Engineer: The target is a bacterial DUF4432 family protein, possibly a single domain of it: MPASPPAPSAFTRPWCPTPSRRWKARQFRSHENLSSAPMDLMYMCHVNFAYAEGARIVQPVPYTSEHVKVRTVVPGHVTPNPDYISLLETLARQPSAMEVLDEPKRYDPEQVFYINGLPADGEGLTHLMMQRREGDGFAISYSLSAFPKTVRWILVNGDSQVAAFALPSTCEPEGYLAEKAKNNVQRLSPGERRVFPVRLGYLDHTAADRFGARISAL

The starting nanobody is: QVQLQESGGGLVQAGGSLRLSCAKSGRTSNNADMGWFRQAPGKEREFVAAITWLGGTRNYADSVKGRFTILRDKGMNTAYLQMNSLEPEDTAVYYCAAEYQGHGILFNVLFWGQGTQVTVSS

Analyst: Every structure and binding outcome here comes from prediction, and nothing is measured.

Engineer: Numbering each chain sequentially, what about H to N at position 103, a CDR3 residue with no steady target contact?

Analyst: It is a poorer predicted binder. The variant cannot be placed reliably on the target, and the histidine's contacts don't explain why.

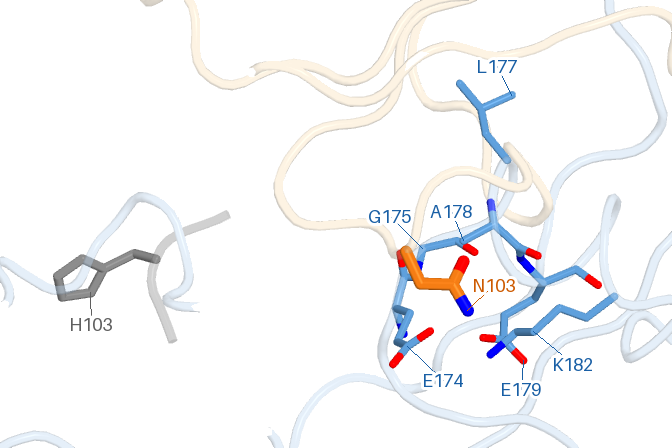
H to N at position 103, overlaid on the parent's pose near target E174 and L177, with the old side chain gray, the new one orange and target residues blue. These views use one predicted model apiece and draw its polar contacts as dashes; the text counts only contacts that most of the models share.

Engineer: CDR3's I105 rests against target W153. How does I to V at position 105 fare?

Analyst: Predicted affinity is lower, and the binding mode becomes uncertain. Valine is one carbon shorter, so it may reach the tryptophan less well in this parent.

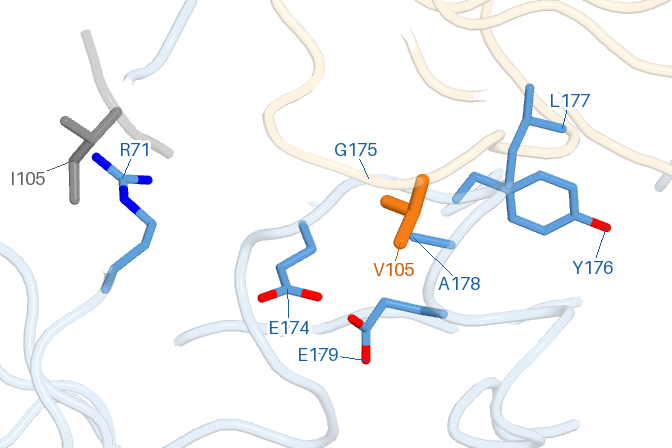
I to V at position 105, overlaid on the parent's pose near target R71, E174 and Y176.

Engineer: What about D to G at position 33, where the CDR1 aspartate grazes target L177?

Analyst: That gives a predicted loss, with no dependable placement. Aspartate may help shape CDR1, which glycine could loosen.

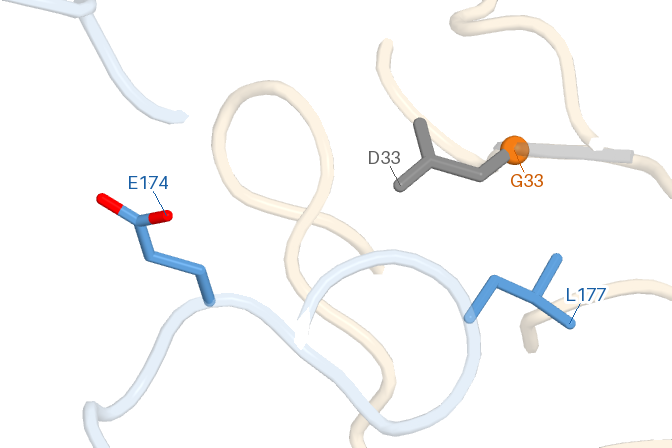
D to G at position 33, overlaid on the parent's pose near target E174 and L177.

Engineer: CDR3's F107 lies against target R13 and P14. And F to Y at position 107?

Analyst: The variant is a poorer predicted binder, with no trustworthy pose to inspect. The added hydroxyl might be awkward to bury.

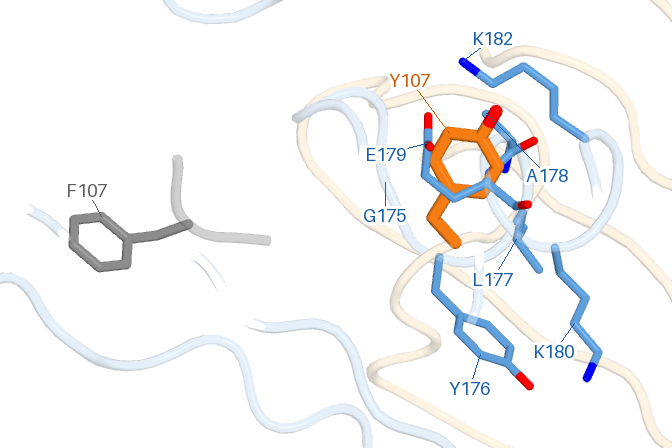
F to Y at position 107, overlaid on the parent's pose near target Y176, L177 and K180.

Engineer: G35 in CDR1 brushes target L177. What does G to L at position 35 do?

Analyst: It lowers predicted affinity and leaves the placement unresolved. Leucine may crowd the space that target L177 occupies.

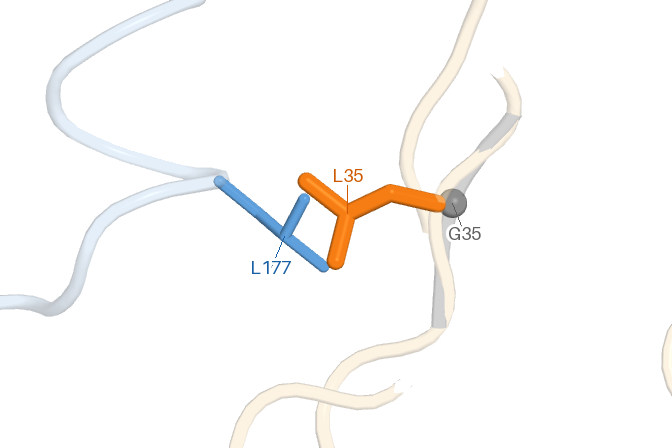
G to L at position 35, overlaid on the parent's pose near target L177.

Engineer: Returning to the isoleucine against target W153, what about I to A at position 105?

Analyst: It is a predicted loss, without a reliable pose. As with valine, this parent may miss the larger hydrophobic side chain.

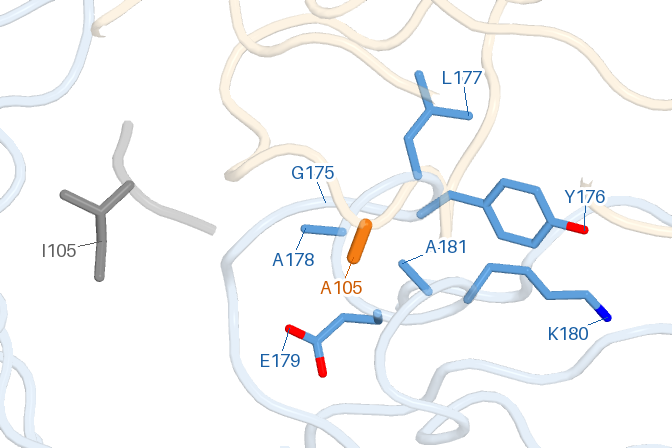
I to A at position 105, overlaid on the parent's pose near target Y176, L177 and K180.

Engineer: And I to R at position 105, at that same W153 contact?

Analyst: Predicted affinity is lower, and the complex is again uncertain. Arginine has length, but its charged tip may substitute badly for a compact hydrocarbon.

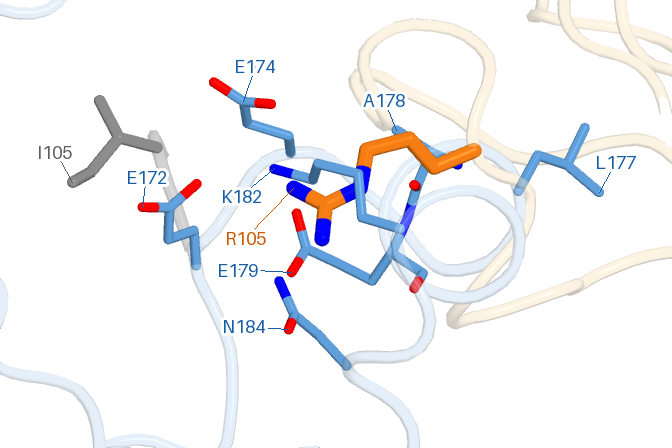
I to R at position 105, overlaid on the parent's pose near target E172, E174 and E179.

Engineer: CDR3's E99 meets target G175, Y176 and L177, hydrogen bonding to the backbone of the latter two. What about E to Y at position 99?

Analyst: That makes a poorer predicted binder with no clear binding mode. A carboxylate suits the exposed backbone NH groups at the start of a helix, and tyrosine probably cannot replace it.

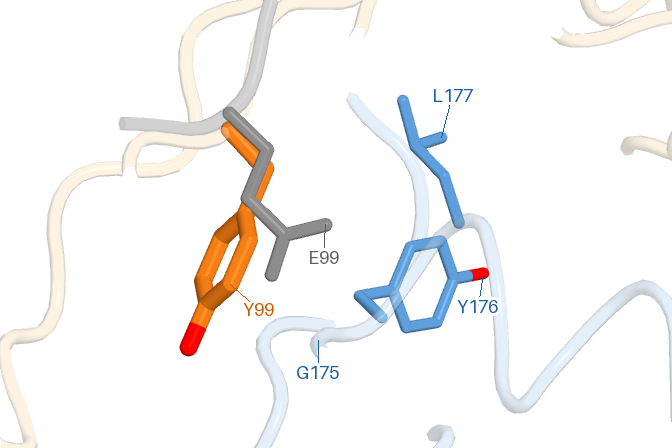
E to Y at position 99, overlaid on the parent's pose near target G175, Y176 and L177.

Engineer: G104 in CDR3 skims target H77. How about G to N at position 104?

Analyst: It brings a large predicted gain and becomes the parent. The pose shifts, yet N104 makes no steady target contact, so its contacts don't explain the gain. Replacing a flexible glycine may favor a different loop shape.

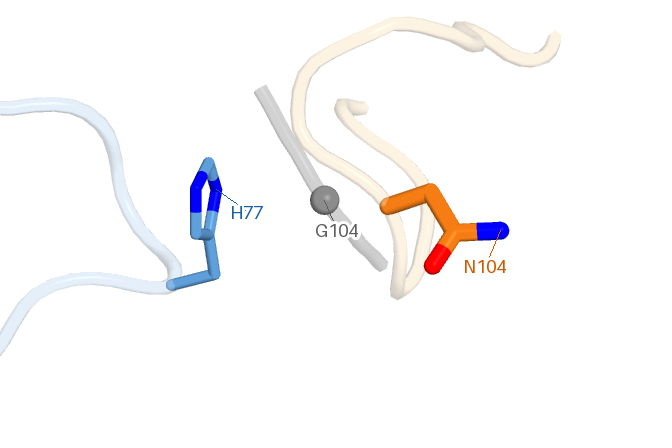
G to N at position 104, with target H77.

Engineer: In this parent, CDR3's L106 leans on target H46. What about L to P at position 106?

Analyst: Predicted affinity is about the same, so the parent stays. Proline meets target F11 instead, and binder Q101 loses its hydrogen bond to the backbone of target G76. The new contact may offset what is lost.

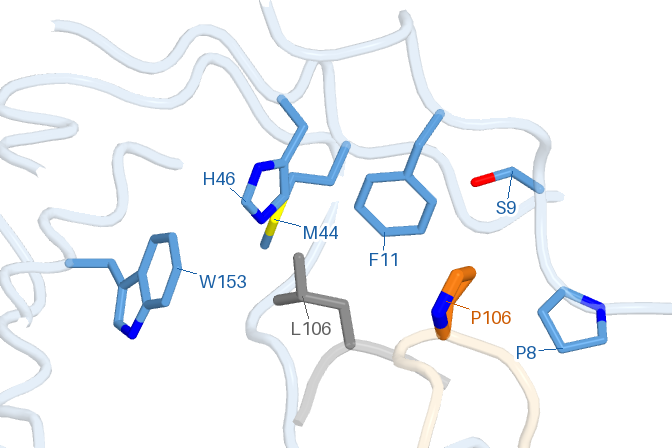
L to P at position 106, with target F11, M44 and H46.

Engineer: And L to F at position 106, starting from that same H46 contact?

Analyst: This is a better predicted binder, and it is carried forward. Phenylalanine keeps target H46 and also reaches M44, W153, L167 and P173. Its broad ring probably fills this largely hydrophobic pocket more fully than leucine or proline.

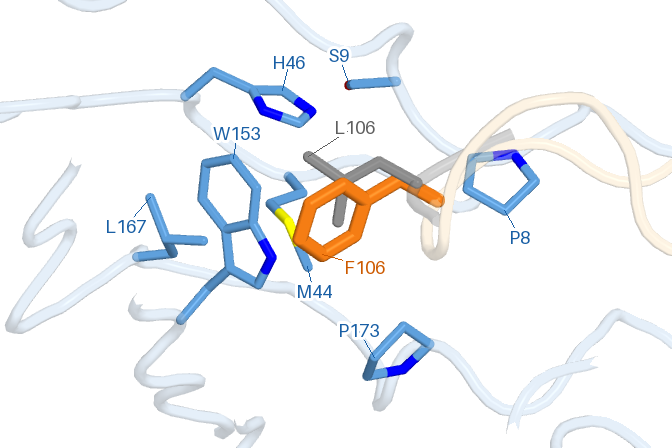
L to F at position 106, with target M44, H46, W153, L167 and P173.

Engineer: CDR2's L54 lightly contacts target V73 and V74. What does L to I at position 54 change?

Analyst: Predicted binding is essentially unchanged, and leucine stays. Isoleucine grazes only V74, while binder I105 loses contact with target E110. Such a light contact seems to accept either shape.

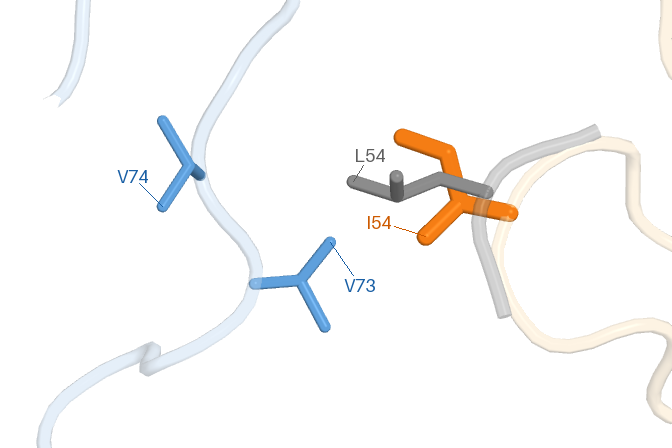
L to I at position 54, with target V73 and V74.

Engineer: What about D to P at position 33, the aspartate at the edge of target L177?

Analyst: That is a large predicted loss. Proline and binder L110 now press on target L177, and binder T52 meets target A178, but binder E99 and W112 lose their packing against target Y176. Those Y176 contacts may matter more than the new ones. Both glycine and proline alter backbone flexibility, so CDR1 shape may also contribute.

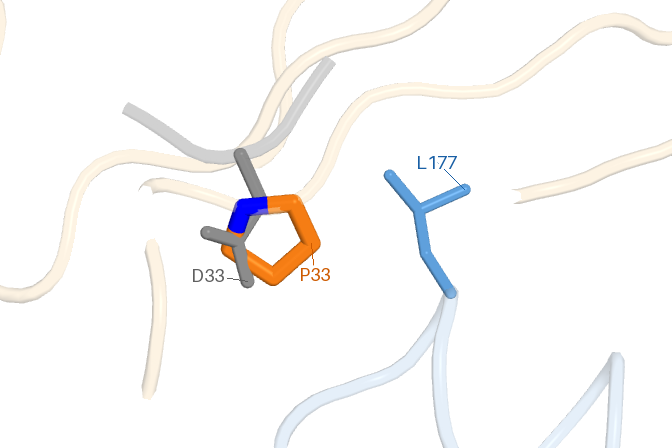
D to P at position 33, with target L177.

Engineer: I105 now sits against target H77, E110 and W153. How does I to A at position 105 fare in this parent?

Analyst: Predicted affinity holds about level, and the edit is not kept. Alanine merely brushes H77. The same edit was a predicted loss earlier, so with N104 and F106 present the loop seems less dependent on isoleucine.

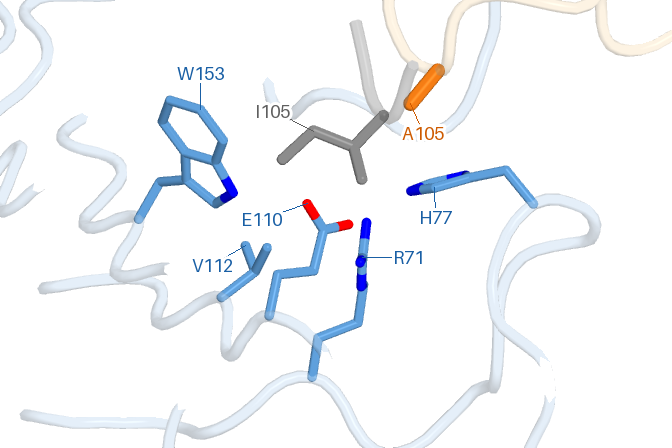
I to A at position 105, with target H77, E110 and W153.

Engineer: CDR3's N108 makes glancing contact with target E174 and G175. What about N to H at position 108?

Analyst: Predicted affinity is higher, making this the parent. Histidine hydrogen bonds to the backbone of target P173 and settles against E174 and G175, while binder L110 gains contact with target L177. A ring that offers both a flat face and a hydrogen bond donor likely suits this loop.

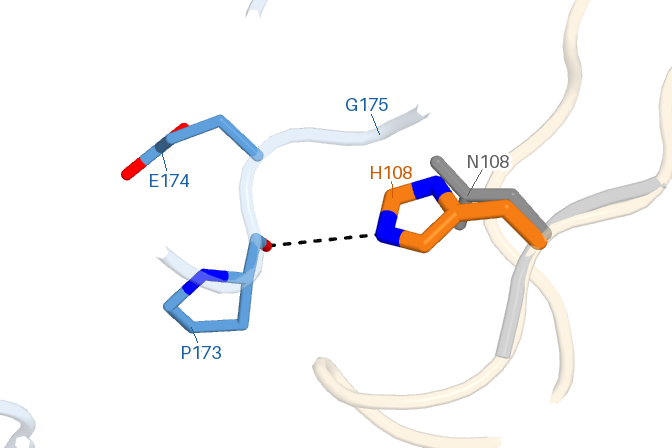
N to H at position 108, with target P173, E174 and G175.

Engineer: H103 now just reaches target H77. What does H to N at position 103 do here?

Analyst: There is no appreciable predicted change, so histidine stays. N103 forms a backbone hydrogen bond with H77, without evident benefit. The earlier predicted loss from this edit apparently depended on the surrounding loop.

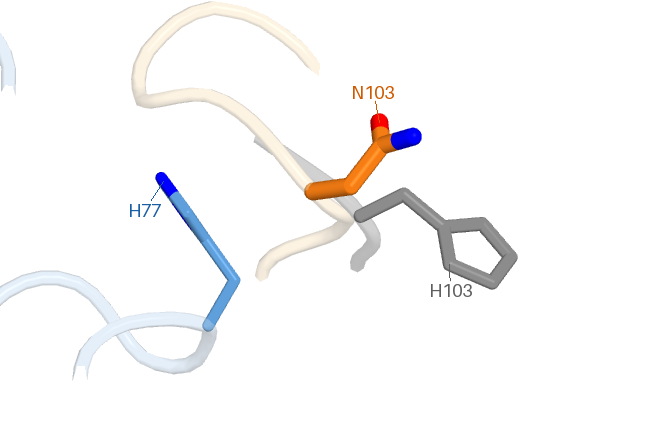
H to N at position 103, with target H77.

Engineer: A97, at the base of CDR3, grazes target L177. And A to F at position 97?

Analyst: It is a much poorer predicted binder, with no credible placement. As with leucine at position 35, added bulk may obstruct target L177 or disturb the nanobody's own packing.

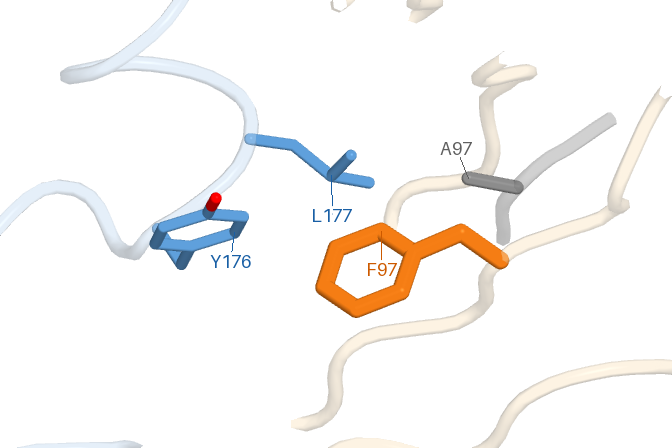
A to F at position 97, with target Y176 and L177.

Engineer: Which design comes out best overall?

Analyst: The one combining G to N at position 104, L to F at position 106 and N to H at position 108. It is a far better predicted binder than the start, with a confidently modelled interface: QVQLQESGGGLVQAGGSLRLSCAKSGRTSNNADMGWFRQAPGKEREFVAAITWLGGTRNYADSVKGRFTILRDKGMNTAYLQMNSLEPEDTAVYYCAAEYQGHNIFFHVLFWGQGTQVTVSS

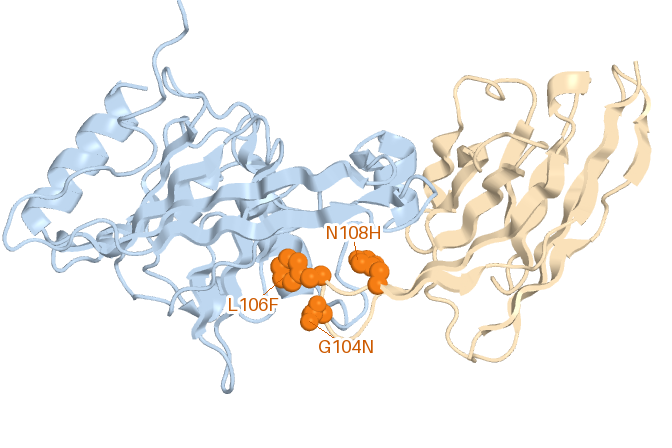
The whole final complex, with the target pale blue, the binder pale orange and side chains that differ from the start as orange spheres.

Engineer: What does this target want from a binder?

Analyst: The predictions favor a close fit around the target helix carrying Y176, L177, K180 and A181. Binder E99 supplies a carboxylate for its backbone, while hydrophobic F37, F47, L110 and W112 cover its side chains. Binder E44 adds a salt bridge to target R187, and Q101 hydrogen bonds to target G76. Of these, only E99 is tested by an edit.

In CDR3, they favor an aromatic ring at 106 for the pocket around target W153, histidine at 108 for the loop from target P173 to G175, and asparagine over glycine at 104, probably for loop shape. Position 54 accepts leucine or isoleucine, and positions 103 and 105 tolerate the tested swaps only in the later parents.

They disfavor bulk at 35 and 97 beside target L177, glycine or proline at 33 and, at least in the starting design, tyrosine at 99 or 107. New contacts that come at the expense of target Y176 look like a poor trade.